The target was the divalent-cation tolerance protein CutA from Euryarchaeota: MIIVYTTFPDWESAEKVVKTLLKERLIACANLREHRAFYWWEGKIEEDKEVGAILKTREDLWEELKERIKELHPYDVPAIIRIDVDDVNEDYLKWLIEETKK

The starting design was a 92-residue minibinder: GRFVSYRELSEEEKREFARELRGSRDEVRRLLRRIIETEDEAEFRRLKSELKRMLSDSEKAEYRAIARQIYRGKLSVFKEVAEDLLRVLNEQ

Structure prediction before any mutation:
């Protein structure tokens, strides 16, 4: 399995996108959290709040999921970060595989 | 601070945000119309530096954050915001 991390400007956009990805069976699960973001912008460190999304899916869905997030995401160049998972408990993996069958 | 997108602003807040856009009102309206009308991603990329300057550095942290979120938006999202900003500017 993999985790895919992306961030959104607000809850509405995050919920809309993750619900679409779930309906399309591109992910089994999404965990949403509001967080403080600090980043460089025009030579300054800026702060705002974002909604981070932890998405869980099969490795073989990576390319399709990445392209679908690009299409749905409100940003022109969104962060879409793949995190490879070395191991996971078997029953969770079986559930994840089952829920990502189209 | 309050964590909102442009769409979550009240009408009064949208009017305030629009008043803080940099440039003469005619220059701002012209740029917004250009964004609404363009179907060319390459033209949009060339317009982005003008967009960045128009999206002023407000004294309000939430408006600065919204401006950064708008600037990061894809063309289709930016057209929606530009249409609403132009509406707000014209309703004075």
């Amino acid at each position: 399995m993999i985790i895919v991390y992306t961030t959104f400007p607000d809850w509405e956009s995050a919920e809309k996108v993750v619900k679409t990805l779930l309906k399309e069976r591109l992910i089994a699960c999404a965990n949403l959290r509001e967080h403080r973001a600090f980043y460089w912008w025009e030579g300054k460190i800026e702060e705002d709040k974002e909604v981070g999304a932890i998405l869980k899916t099969r490795e073989d869905l990576w390319e399709e999921l990445k392209e679908r997030i690009k299409e749905l995401h409100p940003y022109d160049v969104p962060a879409i970060i793949r995190i490879d998972v070395d191991d996971v408990n078997e029953d969770y993996l079986k559930w994840l595989i089952e829920e990502t069958k189209k | 601070g309050r964590f909102v997108s442009y769409r979550e602003l009240s009408e009064e807040e949208k009017r305030e945000f629009a008043r803080e856009l940099r440039g003469s009102r005619d220059e701002v309206r012209r740029l917004l119309r250009r964004i609404i009308e363009t179907e060319d991603e390459a033209e949009f990329r060339r317009l982005k530096s003008e967009l960045k300057r128009m999206l002023s550095d407000s004294e309000k942290a939430e408006y600065r954050a919204i401006a950064r979120q708008i600037y990061r938006g894809k063309l289709s999202v930016f057209k929606e915001v530009a249409e609403d900003l132009l509406r707000v500017l014209n309703e004075q």

The site on CutA was rich in acidic residues, including Asp10, Glu12, Glu42, Glu46, Asp48, Glu50 and Asp76. Among these charges, the target's Trp11, Tyr39, Trp41, Pro74 and Tyr75 offered rings to pack against. The binder met this surface mainly with its N-terminal loop, its third and fourth helices, and the loop after helix 4. All structures and effects on binding described here were computed, not measured. Each trial was compared with the working design, meaning the best one so far.

Trial 1 made the change Arg68Asn in binder helix 4. The arginine lay against the target's Tyr39, Trp41 and Glu46, with a salt bridge to Glu46 and hydrogen bonds to Tyr39 and the Glu47 backbone. Predicted binding was essentially unchanged, and the starting design was retained. Asn68 touched only Tyr39, but binder Arg64 picked up a salt bridge to Glu46, which may have offset the loss.

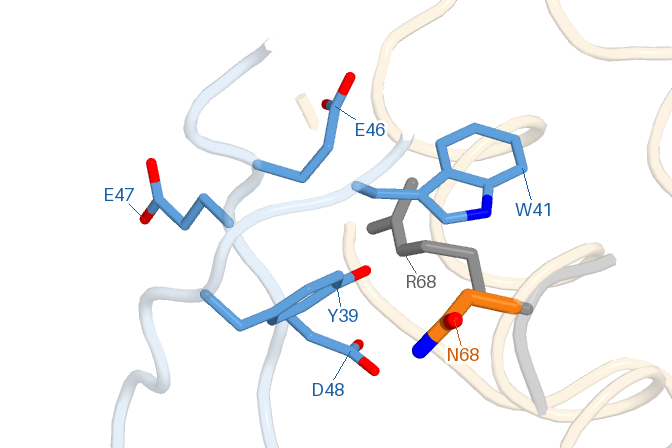
Arg68Asn near target Tyr39, Trp41 and Glu46, with the old side chain in gray, the new one in orange and target residues in blue. In every panel, a dashed line is a polar contact in that particular model; only those that persist from model to model count as bonds in the text.

Trial 2 tested Phe3Leu + Lys52Glu. In the binder's N-terminal loop, Phe3 rested on target Lys49, while Lys52 in helix 3 formed a salt bridge with target Glu42. The pair was predicted to strengthen binding, and both changes entered the working design. Leu3 reached the target's Trp11, Glu34, Lys49, Glu50 and Val51, suggesting that a branched side chain fitted there better than a flat ring. Glu52 packed against and hydrogen-bonded to target Trp41, despite the like charge of Glu42 nearby. Neither change could be credited alone.

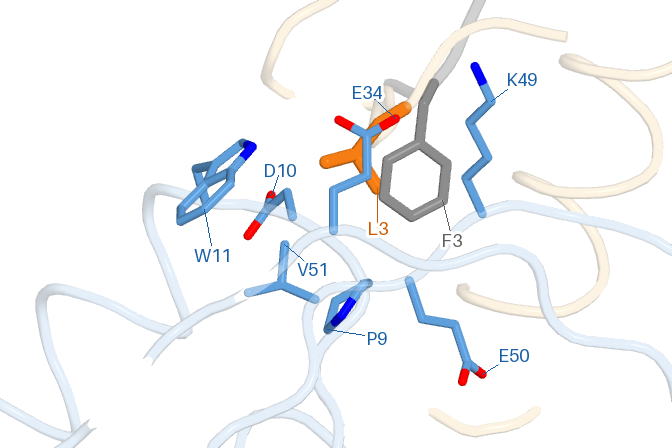
Phe3Leu among target Trp11, Glu34, Lys49, Glu50 and Val51.

Trial 3 introduced Arg72Phe in helix 4. This arginine packed against target Trp41 and Tyr75, formed a salt bridge with Glu50 and shared a backbone hydrogen bond with Asp76. The change was computed to be unfavorable and was dropped. Phenylalanine preserved the packing and the backbone bond but could not pair with Glu50, so the missing charge was the likely cost.

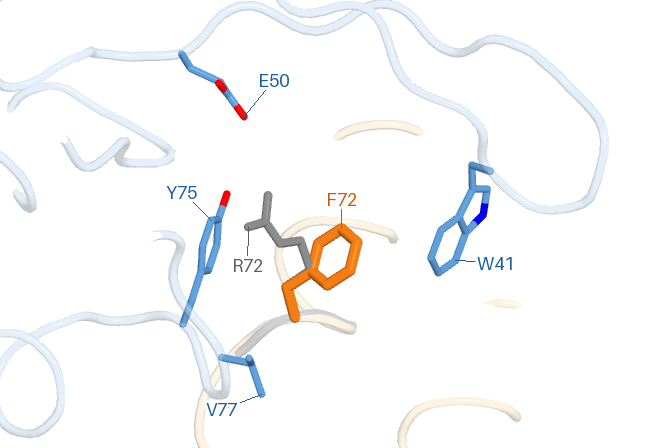
Arg72Phe beside target Trp41, Glu50 and Tyr75.

Trial 4 combined two loop changes, Arg7Lys + Lys74Trp. Binder Arg7 formed salt bridges with target Asp10 and Glu12. Binder Lys74 hydrogen-bonded to the target backbone at Lys70, Glu71, His73 and Pro74, and lay against Pro74 and Tyr75. Predicted binding was reduced, and neither change was kept. Lys7 paired only with Glu12, Trp74 retained only the His73 hydrogen bond, and binder Arg72 lost its bridge to target Glu50. The thinner polar network probably explained the result, though each change's share was unknown.

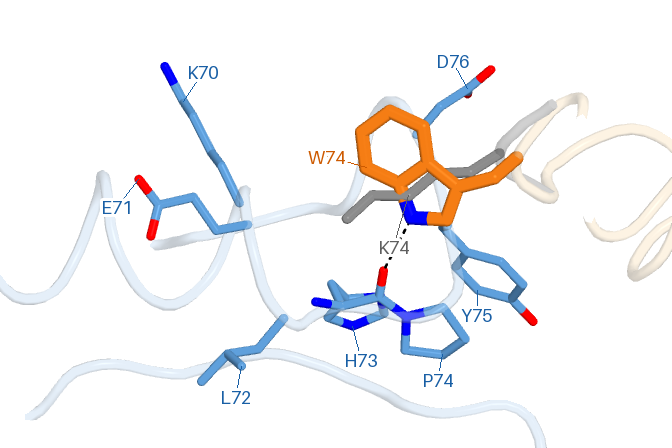
Lys74Trp beside the target segment from Lys70 to Asp76.

Trial 5 examined Arg7Met + Lys48Phe. Binder Arg7 paired with target Asp10 and Glu12, whereas Lys48 in helix 3 only grazed target Asp76. The combination was computed to be strongly unfavorable and was discarded. The variant could not be placed reliably on the target, so its contacts were unknown. Removing two positive charges that faced an acidic surface was a plausible cause.

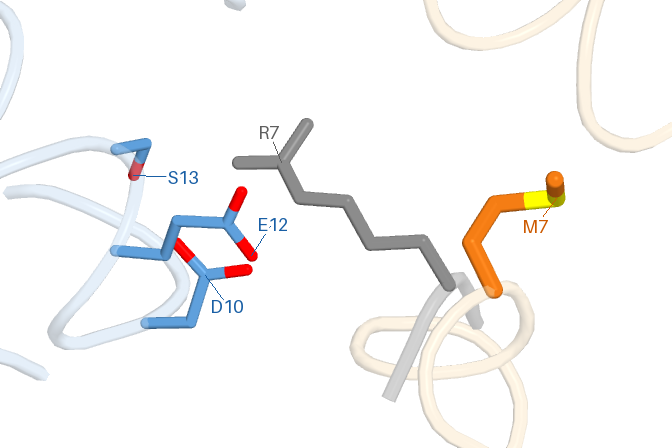
Arg7Met laid onto the earlier design's pose, near target Asp10, Glu12 and Ser13.

Trial 6 made Tyr71Phe in helix 4, where the tyrosine leaned on target Trp41. This was predicted to weaken binding, so tyrosine stayed. Phe71 still touched Trp41, but binder Glu52 no longer packed there, and binder Leu3 lost target Val51. The hydroxyl had no hydrogen-bond partner on the target, so the contacts did not readily explain its value.

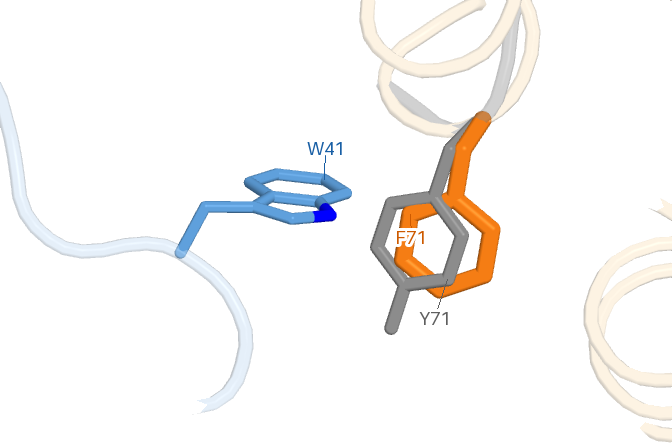
Tyr71Phe next to target Trp41.

Trial 7 paired Glu8Pro + Glu52Ile. Binder Glu8, in the N-terminal loop, touched target Asp10 and sat near Glu12, both of like charge. Binder Glu52 had packing and a hydrogen bond with target Trp41. Predicted binding was greatly reduced, and the pair was set aside. No dependable model of the complex emerged. Proline might have constrained the loop, or isoleucine might have suited its partly polar surroundings poorly.

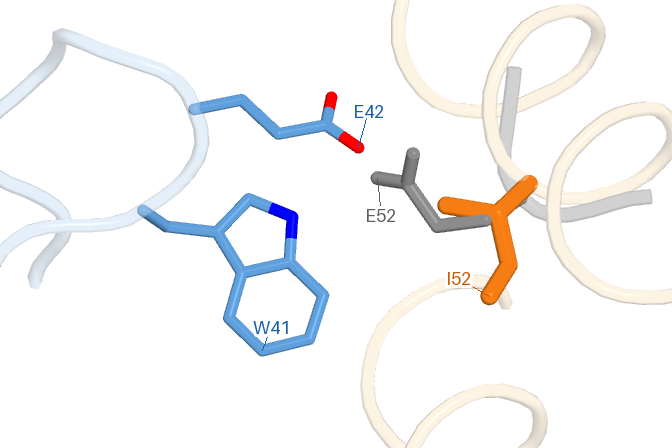
Glu52Ile superimposed on the earlier design's pose, near target Trp41 and Glu42.

Trial 8 tested Glu52Arg + Ala65Ile. Binder Glu52 contacted target Trp41 close to Glu42, and Ala65 in helix 4 just brushed target Asp48. Together the changes were computed to be unfavorable and were not kept. Arg52 traded Trp41 for a salt bridge with Glu42. Ile65 packed against Asp48, while binder Arg68 lost its salt bridge to that residue. Placing a hydrophobic group against a carboxylate may have cost more than the new charge pair returned.

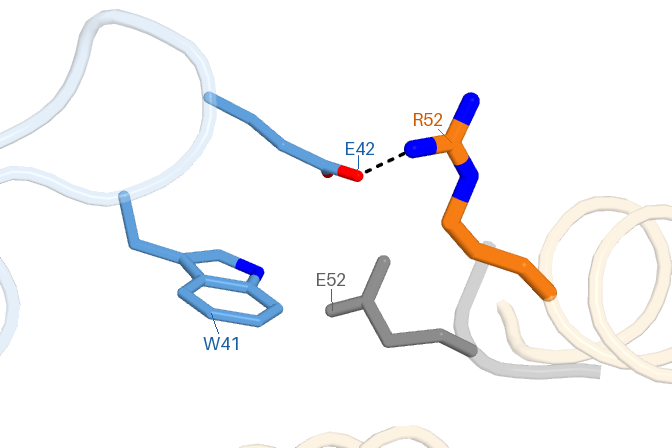
Glu52Arg with target Trp41 and Glu42.

Trial 9 made the single change Lys74His, replacing the lysine that hydrogen-bonded to the target backbone at Lys70, Glu71, His73 and Pro74. It was predicted to weaken binding, and lysine remained. Histidine kept the backbone-to-backbone bond with Pro74 and the packing against target Pro74 and Tyr75, but lost the other three bonds. Binder Glu52 also lost hold of target Trp41. Lysine's long reach and ammonium group probably let it serve several backbone carbonyls at once, as neither histidine nor tryptophan had done.

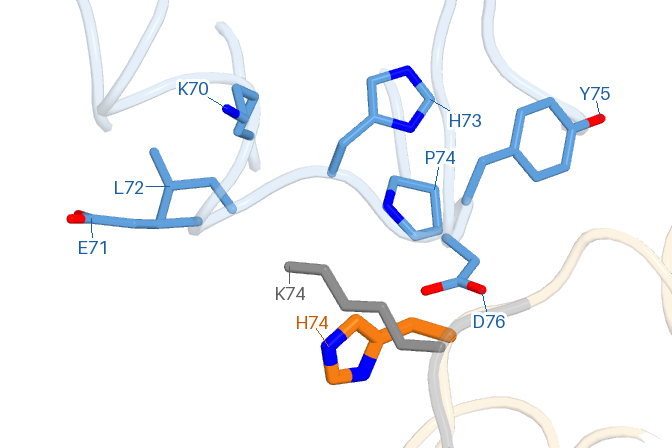
Lys74His alongside target Lys70, Glu71, His73, Pro74 and Tyr75.

Trial 10 placed Ser5Lys in the N-terminal loop, where serine touched and hydrogen-bonded to target Asp10. Predicted binding was reduced, so serine was retained. Lys5 bonded to the backbone of target Lys49 instead. Binder Gly1 lost its own bond to Lys49, and binder Leu3 lost target Trp11 and Glu34. The longer side chain seemed to unsettle the loop, even though its charge complemented the site.

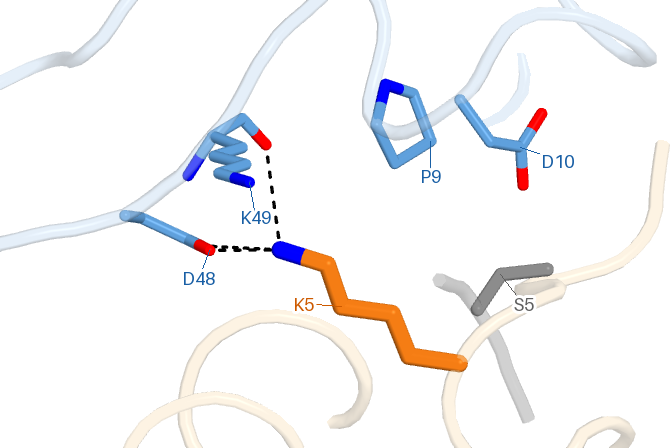
Ser5Lys near target Pro9, Asp10, Asp48 and Lys49.

Trial 11 introduced Glu8Tyr, replacing the glutamate that lay against target Asp10 and near Glu12. The change was computed to be favorable and joined the working design. Tyr8 packed against both acids and hydrogen-bonded to Glu12 and the backbone of target Trp11. These contacts, with the relief of charge repulsion, apparently outweighed two losses: binder Arg7 gave up its bridge to Glu12, and binder Glu52 its contacts with target Trp41.

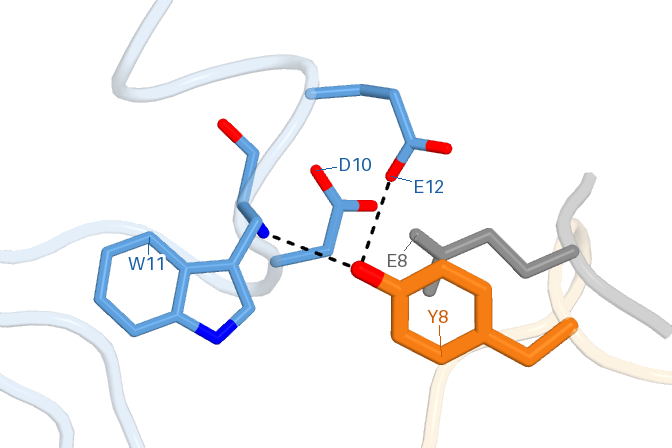
Glu8Tyr beside target Asp10, Trp11 and Glu12.

Trial 12 combined Glu52Asp + Gly73Phe. Binder Glu52 now merely sat near target Glu42, and Gly73, in the loop after helix 4, made only glancing contact with target Pro74, Tyr75 and Asp76. Predicted binding was improved, and both changes were carried forward. Asp52 remained near Glu42, while Phe73 packed against Pro74 and Tyr75 and binder Lys74 gained packing with target His73. The added ring offered the more visible explanation, but it was not tested alone.

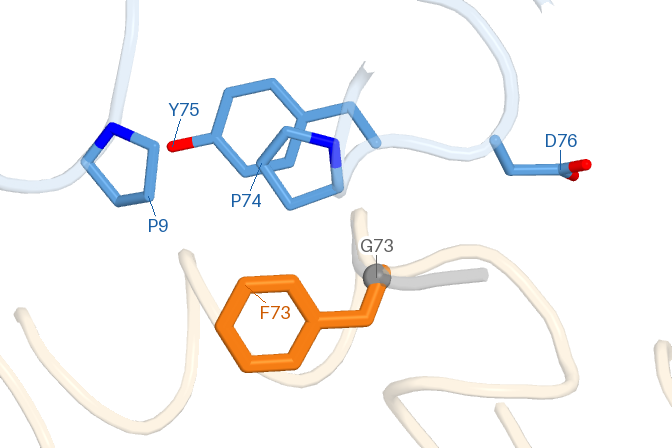
Gly73Phe with target Pro9, Pro74, Tyr75 and Asp76.

Trial 13 examined Arg72Gln. The arginine still lay against target Trp41 and Tyr75 and paired with Glu50. The change was predicted to weaken binding greatly and was rejected. Glutamine kept the packing and the backbone bond to target Asp76, losing only the salt bridge. As with phenylalanine, this pointed to the importance of a positive charge reaching Glu50.

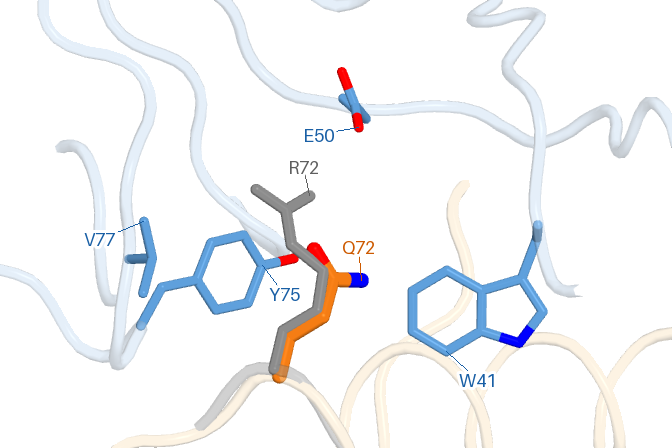
Arg72Gln near target Trp41, Glu50 and Tyr75.

Trial 14 tested Tyr71Gln + Lys74Pro. Binder Tyr71 rested on target Trp41, and binder Lys74 hydrogen-bonded to the target backbone at Glu71, His73 and Pro74. The pair was computed to be highly unfavorable and was dropped. Its position on the target was too uncertain to assign contacts. Proline lacks both the side-chain amine and the backbone NH of lysine, and glutamine has no ring, so either change could have contributed.

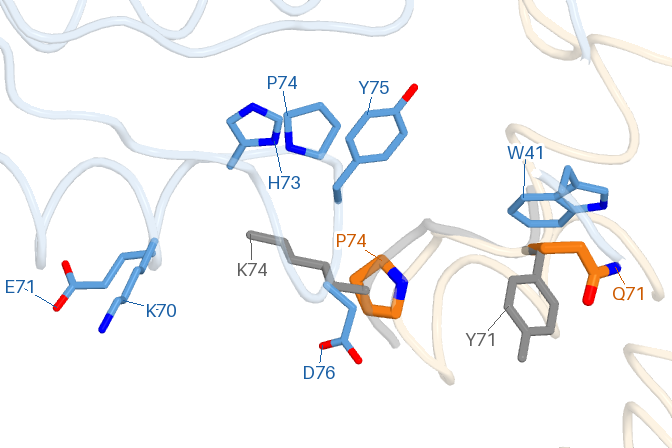
Tyr71Gln + Lys74Pro with target Trp41, Glu71, His73 and Pro74.

Trial 15 made Arg72Gln + Phe73Tyr. Binder Arg72 contacted target Trp41, Glu50 and Tyr75, and binder Phe73 covered target Pro74 and Tyr75. Predicted binding was reduced, leaving the working design as it was. Gln72 again lacked the salt bridge, Tyr73 packed as phenylalanine had, and binder Arg68 lost its packing with target Tyr39. The penalty was smaller than for Arg72Gln alone, so tyrosine may have compensated in part, although the contacts did not show how.

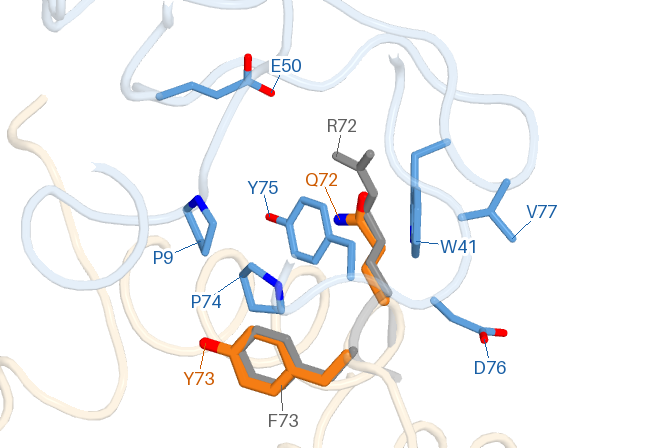
Arg72Gln + Phe73Tyr among target Trp41, Glu50, Pro74 and Tyr75.

Trial 16 introduced Arg7Glu. The arginine lay against target Asp10 and Glu12 and formed a salt bridge with Asp10. Predicted binding was sharply reduced, and arginine stayed. Glu7 lost the packing and the bridge and placed a negative charge beside both acids, making repulsion a likely part of the penalty.

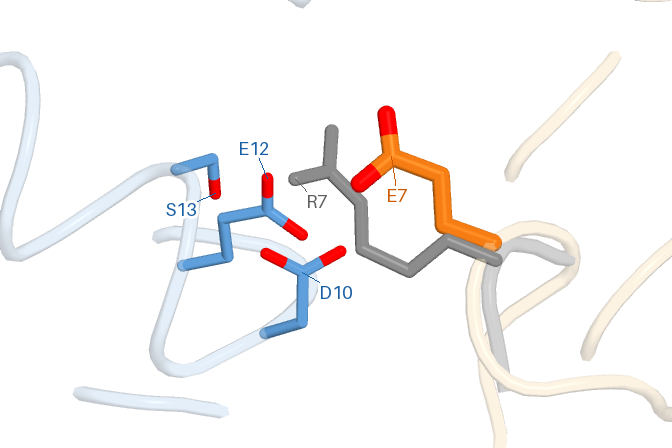
Arg7Glu near target Asp10, Glu12 and Ser13.

Trial 17 combined Phe73His + Val77Leu. Binder Phe73 packed against target Pro74 and Tyr75, and Val77 in binder helix 5 also touched Pro74. The changes were predicted to weaken binding substantially, and neither was kept. Leu77 still reached Pro74, but His73 hardly met the target. Binder Arg72 lost its bridge to target Glu50, and binder Lys74 its packing with target Asp76. The smaller, more polar ring may have supported this region less well, though an effect of leucine could not be excluded.

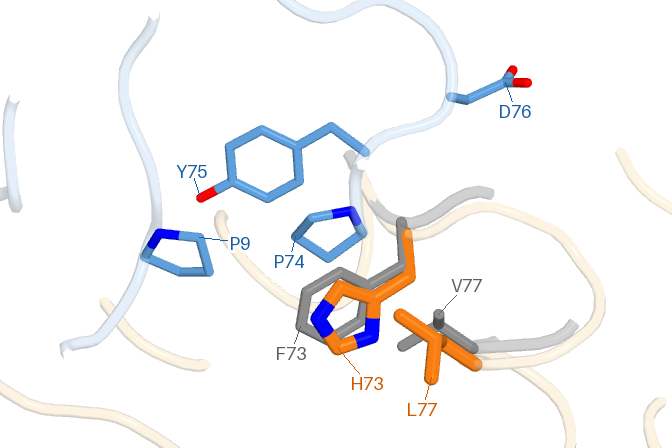
Phe73His + Val77Leu beside target Pro74, Tyr75 and Asp76.

The best design overall came from trial 12 and carried Phe3Leu + Glu8Tyr + Lys52Asp + Gly73Phe relative to the start. Its predicted binding was greatly improved, and its interface was modelled with confidence.

Its sequence was: GRLVSYRYLSEEEKREFARELRGSRDEVRRLLRRIIETEDEAEFRRLKSELDRMLSDSEKAEYRAIARQIYRFKLSVFKEVAEDLLRVLNEQ

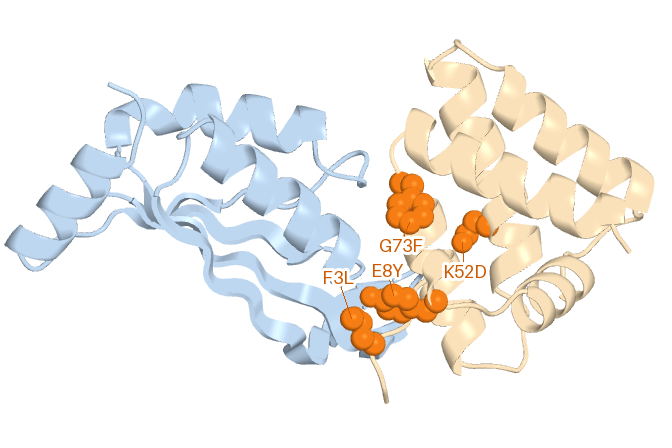
The whole final complex, with the target in pale blue, the binder in pale orange and the side chains that differ from the start as orange spheres.

In the binder's N-terminal loop, the predictions favored leucine at position 3 against the target patch around Trp11 and Val51, although it arrived with a second change. Facing target Asp10 and Glu12, they favored a small hydrogen-bonding serine at 5, arginine at 7 and a neutral, aromatic tyrosine at 8. In helix 4 and the following loop, they favored tyrosine at 71 on target Trp41, arginine at 72 paired with target Glu50, and lysine at 74 bonded to the target backbone. A large aromatic ring at 73, over target Pro74 and Tyr75, and an acidic residue at 52 were supported only by combined changes. Binder position 68 tolerated asparagine despite the many contacts of its arginine.

The predictions argued against acidic side chains at binder positions 7 and 8, neutral ones at 72, rings at 74 and the proline-containing pairs of changes. Nor did they reward positive charge everywhere on this acidic site: lysine at 5, and arginine at 52 together with isoleucine at 65, were both computed to be unfavorable. Charge appeared most useful where it reached a partner without displacing neighboring contacts.